# Reading a binder interface on a Chishiella peptidase

The surface covered by this binder combines the side of a β-sheet with neighbouring loops, including the stretch at the end of the target chain shown. It presents aromatic, aliphatic and polar side chains, along with exposed backbone. The target is an S8 family serine peptidase from Chishuiella sp., possibly just one domain of it, and the binder is a 73-residue miniprotein.

Target sequence: MKKIFILSAIIFGLFSCSTNKKTKEKQLTENKDLNYVKNSLIINYDPEIGNEELLKQIEKYGAKIDYKYENFNSVAITIPENKKLEDAEKFFKNVKGVSLISKNYIMKLD

Starting binder: SEPDDFLKVSPNQFEKLKKKLEPLFIKNNFIPHFYVKKNKLKITFGKMEDSPSPKEISKKVKKIIKKVLKEDQ

In silico complex, binder last:
Amino acid sequence: MKKIFILSAIIFGLFSCSTNKKTKEKQLTENKDLNYVKNSLIINYDPEIGNEELLKQIEKYGAKIDYKYENFNSVAITIPENKKLEDAEKFFKNVKGVSLISKNYIMKLD
Amino acid sequence: SEPDDFLKVSPNQFEKLKKKLEPLFIKNNFIPHFYVKKNKLKITFGKMEDSPSPKEISKKVKKIIKKVLKEDQ
Repeated sequence: MKKIFILSAIIFGLFSCSTNKKTKEKQLTENKDLNYVKNSLIINYDPEIGNEELLKQIEKYGAKIDYKYENFNSVAITIPENKKLEDAEKFFKNVKGVSLISKNYIMKLD
Repeated sequence: SEPDDFLKVSPNQFEKLKKKLEPLFIKNNFIPHFYVKKNKLKITFGKMEDSPSPKEISKKVKKIIKKVLKEDQ
């Protein structure tokens, strides 16, 4: 498991096994120009752990399950209107089995 | 504003597009959603680990769309 060292030099001692630096750089460059659905998340989970806890936490959070992607170990959800997407990202990132959280990006078709 | 990325399609065009585009997204580690309402198509997607740049798939998506729309003119 890789750790991100780019948060700061002062924290690098705390992160000695940094997170995935590759993912951080992708966010900074690619996601600037992408629109996304403001109240939706796509949550990826580790198939070895499964999604049982994730599904319980989605219901507890008050989110709606829009789709379960059996073949890709992912769940698409809609966040309640009274909650911020960023808060939901932080919440679900800490749920057992969750490996990656993605925004629901909009593809330009014209 | 919100619906700025809808594309006008017939039901037949939608089925052809979904059949061609869904595997393209999946092969490139994207999880696509296809929405159609009143003959308007919107596509959204999520990333998986190690997903490539969406710009490459965007070009291929537009090429496939153009081909399908031309076929059913």

All structures and binding outcomes here are computer predictions, with nothing measured in the laboratory. Each design adds mutations to the template, meaning the best binder so far, and is compared with it. Mutations are always in the binder.

## 1. Positions 45 and 57

With tyrosine in place of Phe45 and asparagine in place of Ile57, the modelled interaction gets weaker. Tyr45, in the second strand, keeps its backbone pairing with target Tyr105 and still meets Met107. Asn57, in the second helix, loses isoleucine's faint contact with Met107, and the binder shifts. Both mutations add polarity near a greasy side chain, which may be the cost.

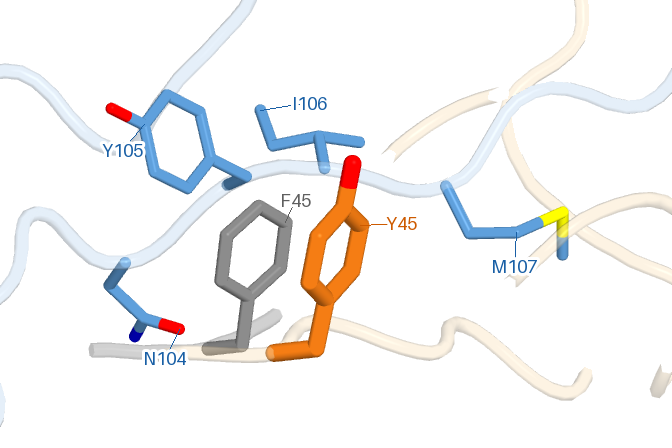
Tyrosine in place of Phe45 near target Tyr105 and Met107, with the old side chain gray (overlaid on the new pose), the new one orange and target residues blue. Dashes in these pictures mark polar contacts in a single prediction; the discussion ignores those that don't recur across predictions.

## 2. Positions 49 and 65

Alanine in place of Glu49 and valine in place of Ile65 make the modelled interaction stronger. Loop position 49 only grazes target Leu100 before and after, while the shorter Val65 draws back from Leu109. Elsewhere, binder His33, Pro54 and Ser58 gain contacts with target Tyr67, Tyr105 and Met107 respectively, so the benefit may be indirect. This design becomes the template.

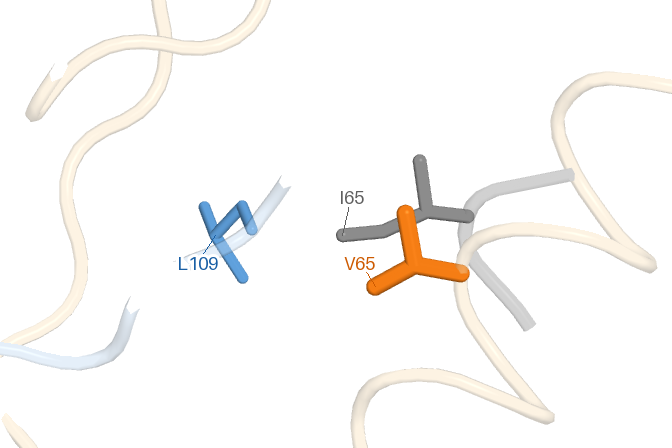
Valine in place of Ile65, beside target Leu109.

## 3. Positions 26 and 31

This design has leucine in place of Ile26 and arginine in place of Ile31, and the modelled interaction weakens. Both positions still touch target Phe72, but Arg31, in the first strand, loses isoleucine's contact with Tyr69. A flexible, charged side chain plausibly covers these aromatic rings less well, though Leu26 could also contribute.

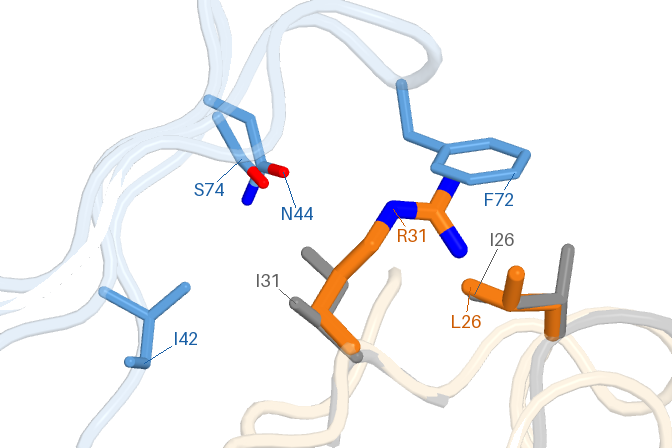
Arginine in place of Ile31 and leucine in place of Ile26 near target Phe72 and Ile42, with the old binder overlaid on the new pose.

## 4. Positions 32 and 46

Glycine in place of Pro32, together with lysine in place of Gly46, leaves the modelled interaction far weaker. No reliable bound arrangement emerges. In the template, Gly46 lies close to target Ile42 and Ser102 through Asn104, where lysine may not fit. Losing the rigid proline near target Tyr69 could also loosen the first strand.

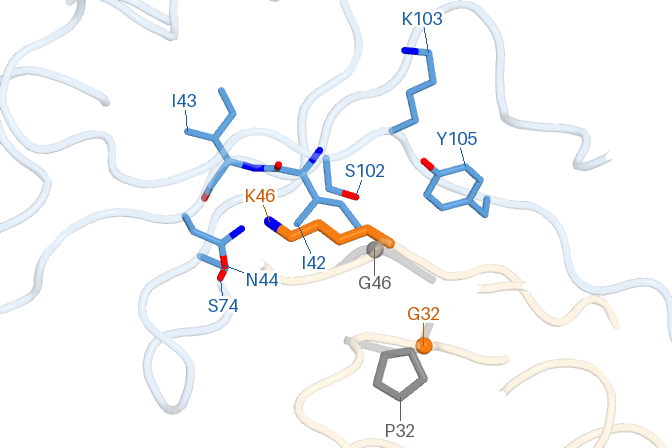
Lysine in place of Gly46 and glycine in place of Pro32, laid onto the template's pose with target Ile42, Ser102 and Lys103.

## 5. Positions 26 and 47

The modelled interaction strengthens with tyrosine in place of Ile26 and serine in place of Lys47. Tyr26, in the first helix, keeps the contact with target Phe72, now offering an aromatic partner. Ser47 gives up lysine's contact with target Tyr105 but retains the backbone hydrogen bonds to Asn44 and Ser102, which need no long side chain. Either mutation could be responsible, and both enter the template.

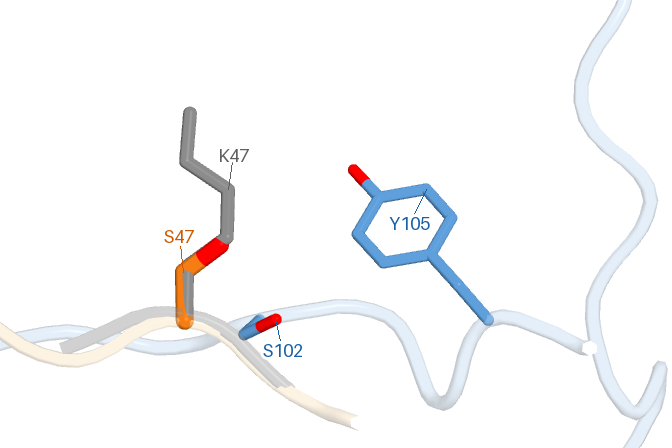
Serine in place of Lys47, with target Ser102 and Tyr105.

## 6. Positions 43 and 45

Valine in place of Ile43 and tyrosine in place of Phe45 give a weaker modelled interaction. Both keep their strand pairing, and Tyr45 adds contacts with target Asn104 and Ile106. However, the binder moves, taking its Pro54 off Tyr105 and its Ser58 off Met107. Local gains can apparently be outweighed by losses elsewhere.

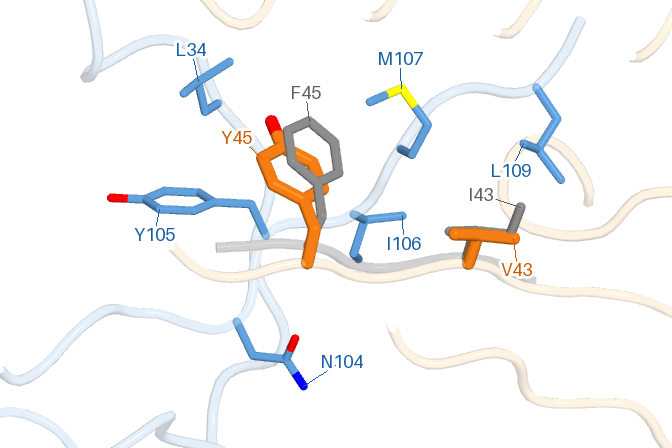
Tyrosine in place of Phe45 and valine in place of Ile43 along target Asn104 to Met107 and Leu109, with the old binder overlaid.

## 7. Positions 3 and 33

With valine in place of Pro3 and phenylalanine in place of His33, the modelled interaction is essentially unchanged. Position 3 has no lasting target contact either way. Phe33 trades histidine's hydrogen bond to target Tyr69 and contact with Tyr67 for packing against Ile42, Tyr69 and Asn104, in a shifted pose. The exchange seems roughly even, and the template stays.

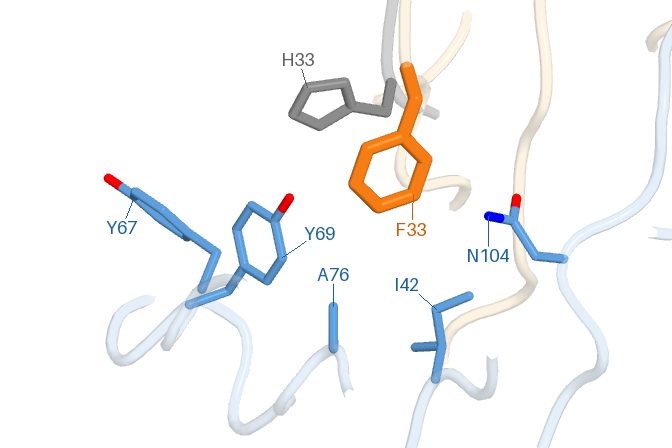
Phenylalanine in place of His33, among target Ile42, Tyr67, Tyr69 and Asn104.

## 8. Positions 2 and 25

Phenylalanine in place of Glu2 and aspartate in place of Phe25 weaken the modelled interaction sharply. Phe2 only brushes target Ile106. Asp25 touches Phe72 instead of Met107, and as the binder shifts, its Leu41 and Ile43 leave target Leu109. Replacing a hydrophobic ring with a small charged group probably disrupts the cover over Met107.

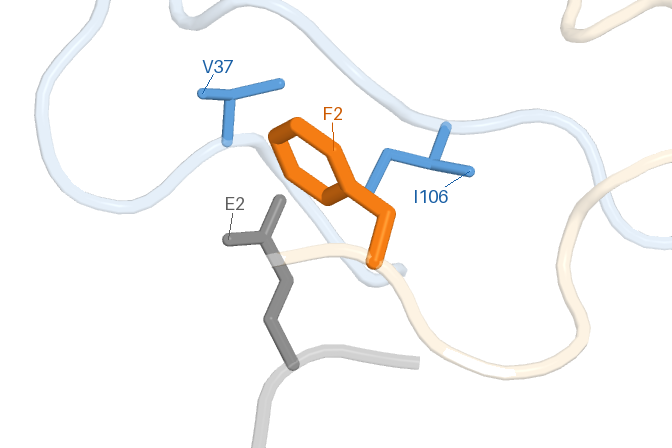
Phenylalanine in place of Glu2 near target Val37 and Ile106, with the old binder overlaid on the new pose.

## 9. Positions 54 and 62

Here alanine in place of Pro54 accompanies arginine in place of Lys62, and the modelled interaction gets weaker. Ala54 leaves target Tyr105 for Leu34 and a backbone hydrogen bond to Asn31. Arg62 only skims Lys108, against which lysine rested. The pose changes, suggesting that the second helix sits less well.

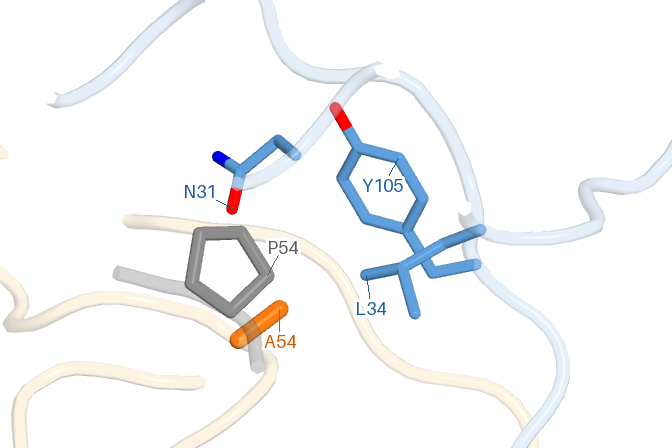
Alanine in place of Pro54, with target Asn31, Leu34 and Tyr105.

## 10. Positions 44 and 45

A much weaker modelled interaction follows from serine in place of Thr44 and tyrosine in place of Phe45. Ser44 preserves the hydrogen bond to target Asn104 and contact with Ile106, and Tyr45 stays paired with Tyr105. Yet the binder shifts, and its Ile43, Pro54 and Ser58 lose packing on Met107 or Tyr105. Serine favors strands less than threonine does, which might compound a poorly accommodated tyrosine hydroxyl.

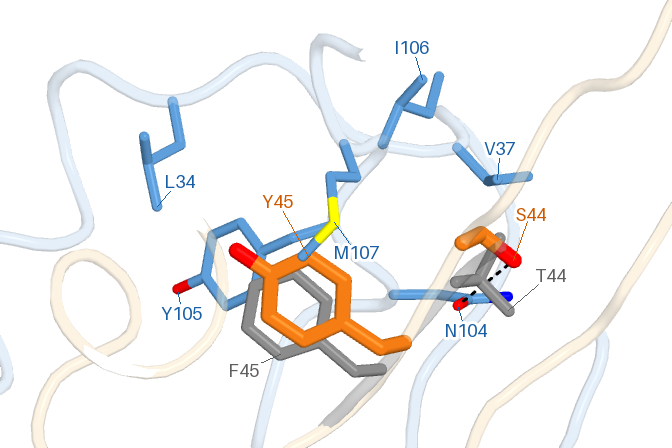
Tyrosine in place of Phe45 and serine in place of Thr44, facing target Asn104 through Met107.

## 11. Positions 53 and 61

Given lysine in place of Ser53 and arginine in place of Val61, the modelled interaction becomes far weaker, and the binder finds no dependable pose. Loop residue Ser53 has no stable target contact in the template, whereas Val61 rests on target Met107. A bulky charge in that hydrophobic spot is the likelier cause.

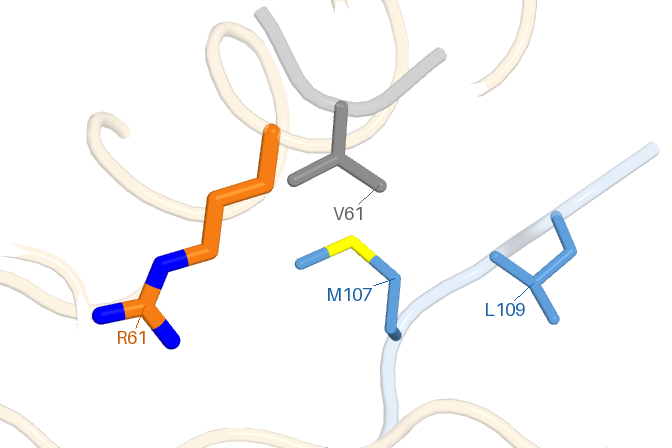
Arginine in place of Val61, laid onto the template's pose near target Met107 and Leu109.

## 12. Positions 55 and 61

Arginine in place of Lys55 and leucine in place of Val61 leave the modelled interaction about level. Arg55 loses lysine's salt bridge to target Asp33, and Leu61 has only slight contact with Met107 in the shifted pose. The contacts do not explain why these losses cost so little. The template is retained.

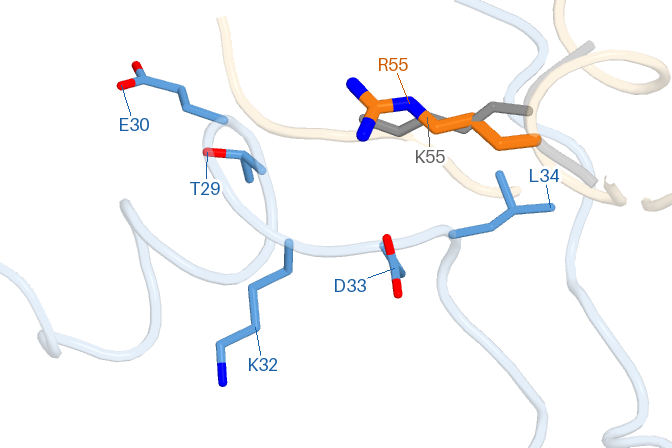
Arginine in place of Lys55, beside target Lys32, Asp33 and Leu34.

## 13. Positions 26 and 43

The modelled interaction falls steeply with threonine in place of Tyr26 and arginine in place of Ile43. No trustworthy complex is predicted. In the template, Tyr26 covers target Phe72, while Ile43 pairs with Met107 and nestles against it and Leu109. Shrinking the former and charging the latter could damage both hydrophobic patches.

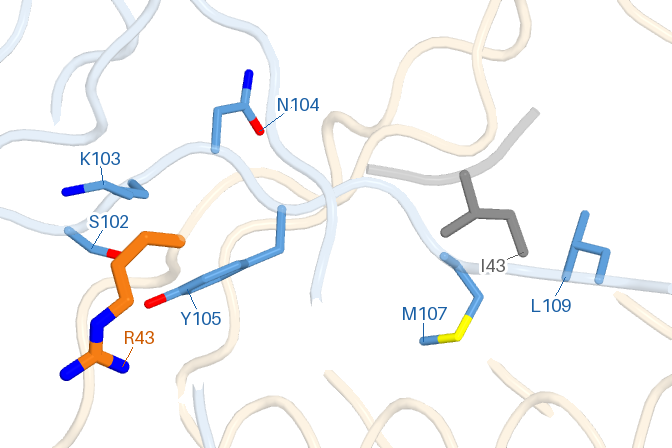
Arginine in place of Ile43, laid onto the template's pose near target Tyr105, Met107 and Leu109.

## 14. Positions 43 and 48

Leucine in place of Ile43 and phenylalanine in place of Met48 make the modelled interaction weaker. Leu43 keeps its contacts with target Met107 and Leu109, and loop residue Phe48 stays on Phe72. The binder shifts, and the backbone hydrogen bond to target Asn44 passes from Ser47 to Phe48. Leucine's lower strand preference may matter, but the contacts offer no clear explanation.

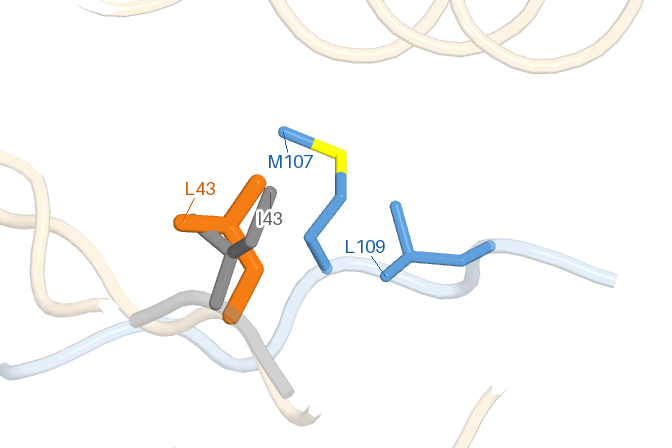
Leucine in place of Ile43, against target Met107 and Leu109.

## 15. Positions 31 and 43

With leucine in place of Ile31 and valine in place of Ile43, the modelled interaction gets stronger. Leu31 keeps the contact with target Tyr69 and adds Phe72. The backbones of Leu31 and Pro32 now hydrogen-bond to Tyr69, while binder His33 gives up its bond. Val43 preserves isoleucine's contacts. The new arrangement around Tyr69 is a plausible source of the gain, though neither mutation is tested alone. Both carry forward into the template.

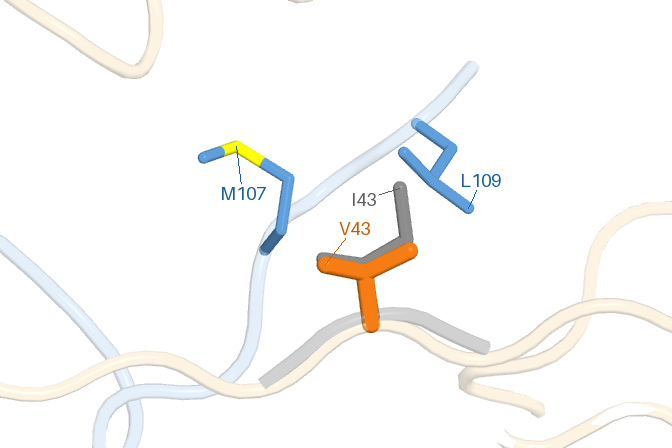
Valine in place of Ile43, against target Met107 and Leu109.

## 16. Positions 46 and 47

Serine in place of Gly46 and glutamate in place of Ser47 weaken the modelled interaction. Ser46 presses on target Ile42, and Glu47 adds a hydrogen bond to Ser102 and contact with Tyr105. But the binder moves, and Leu31 and Pro32 lose their backbone bonds to target Tyr69. Extra bulk here may push the neighbouring strand out of position.

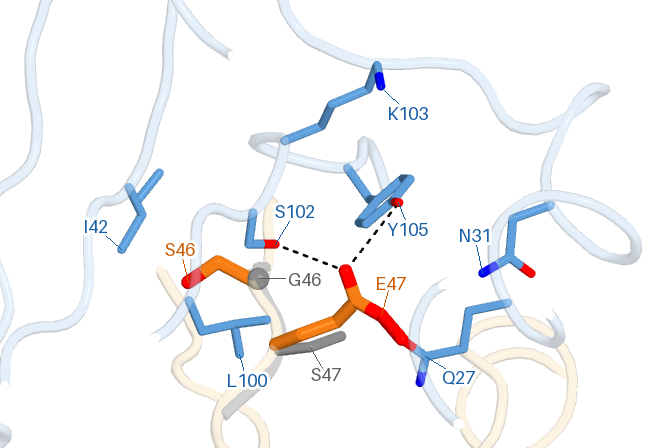
Glutamate in place of Ser47 and serine in place of Gly46 near target Ile42, Ser102 and Tyr105, with the old binder overlaid.

## 17. Positions 45 and 62

This design carries histidine in place of Phe45 and methionine in place of Lys62, and its modelled interaction is much weaker. His45 keeps phenylalanine's contacts with target Tyr105 and Met107. Met62 meets Leu109 and Asp110 instead of Lys108, and binder Pro54 leaves Tyr105. As with tyrosine, a more polar ring at 45 may suit this hydrophobic site poorly.

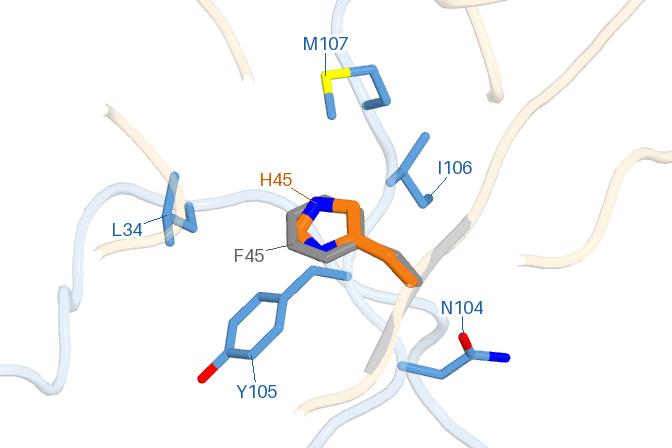
Histidine in place of Phe45, near target Leu34, Tyr105 and Met107.

## 18. Positions 32 and 45

Valine in place of Pro32 and isoleucine in place of Phe45 greatly weaken the modelled interaction, leaving no credible pose. The template uses Pro32's backbone to bond with target Tyr69, and Phe45 to cover Tyr105 and Met107. Isoleucine is hydrophobic but not flat, so shape may matter too, although losing proline could equally be responsible.

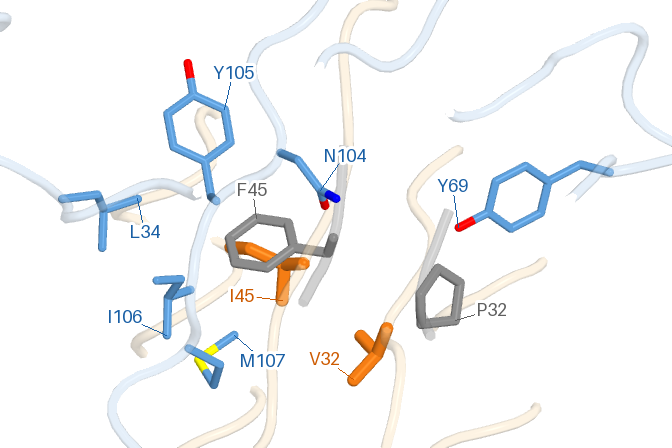
Isoleucine in place of Phe45 and valine in place of Pro32, laid onto the template's pose with target Tyr69, Tyr105 and Met107.

## 19. Positions 31 and 65

With tryptophan in place of Leu31 and alanine in place of Val65, the modelled interaction is far weaker. Trp31 still touches target Tyr69 but loses Phe72, and the backbone bonds from positions 31 and 32 to Tyr69 disappear. Ala65 stays on target Leu109, but binder Val43 leaves it. Tryptophan may be too large for its site, and alanine too small.

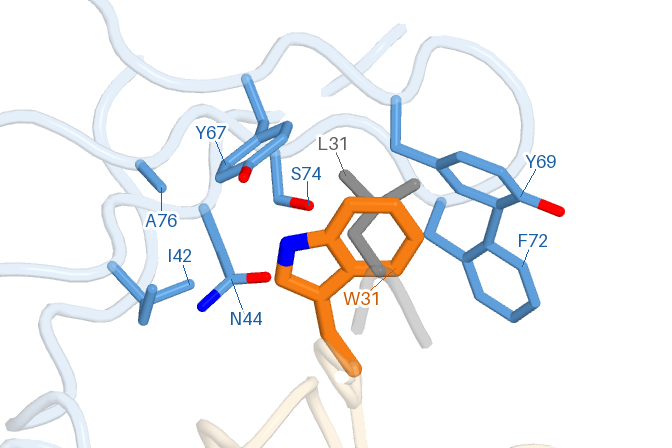
Tryptophan in place of Leu31, among target Ile42, Tyr69 and Phe72.

## What this target wants from a binder

The best binder is design 15, whose modelled interaction is far stronger than the starting binder's, with a confidently predicted interface. It carries Tyr26, Leu31, Val43, Ser47, Ala49 and Val65.

Final binder: SEPDDFLKVSPNQFEKLKKKLEPLFYKNNFLPHFYVKKNKLKVTFGSMADSPSPKEISKKVKKIVKKVLKEDQ

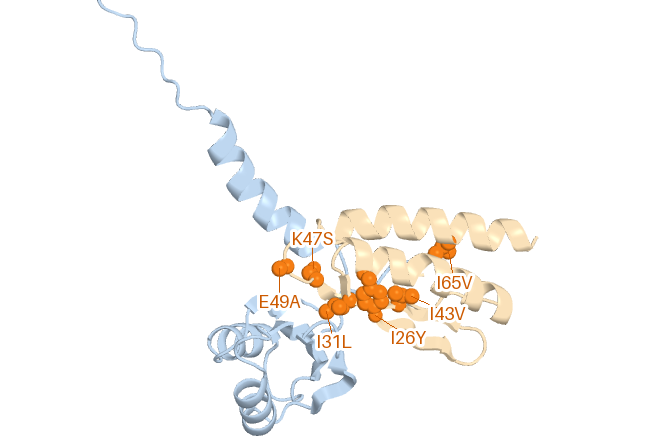
The final complex, with the target pale blue, the binder pale orange and side chains that differ from the start as orange spheres.

Because mutations come in pairs, individual preferences remain inferences. The predictions favor a strand whose positions 43 and 45 pair with the backbone of target Met107 and Tyr105. They favor valine or isoleucine at 43, threonine at 44, phenylalanine at 45, and small residues at 46 and 47. Binder Phe25, Val61 and Val65 complete the hydrophobic cover over target Met107 and Leu109, while Pro54 rests on Tyr105.

At target Tyr69 and Phe72, the favored combination is Tyr26, a medium-sized aliphatic residue at 31, and Pro32. Positions 33 and 55 appear more tolerant.

The predictions argue against charges at binder positions 25, 31, 43 and 61, bulk at 46 or tryptophan at 31, and replacing Pro32 or Phe45. They also discourage added local contacts that come at the price of the packing and backbone bonds elsewhere.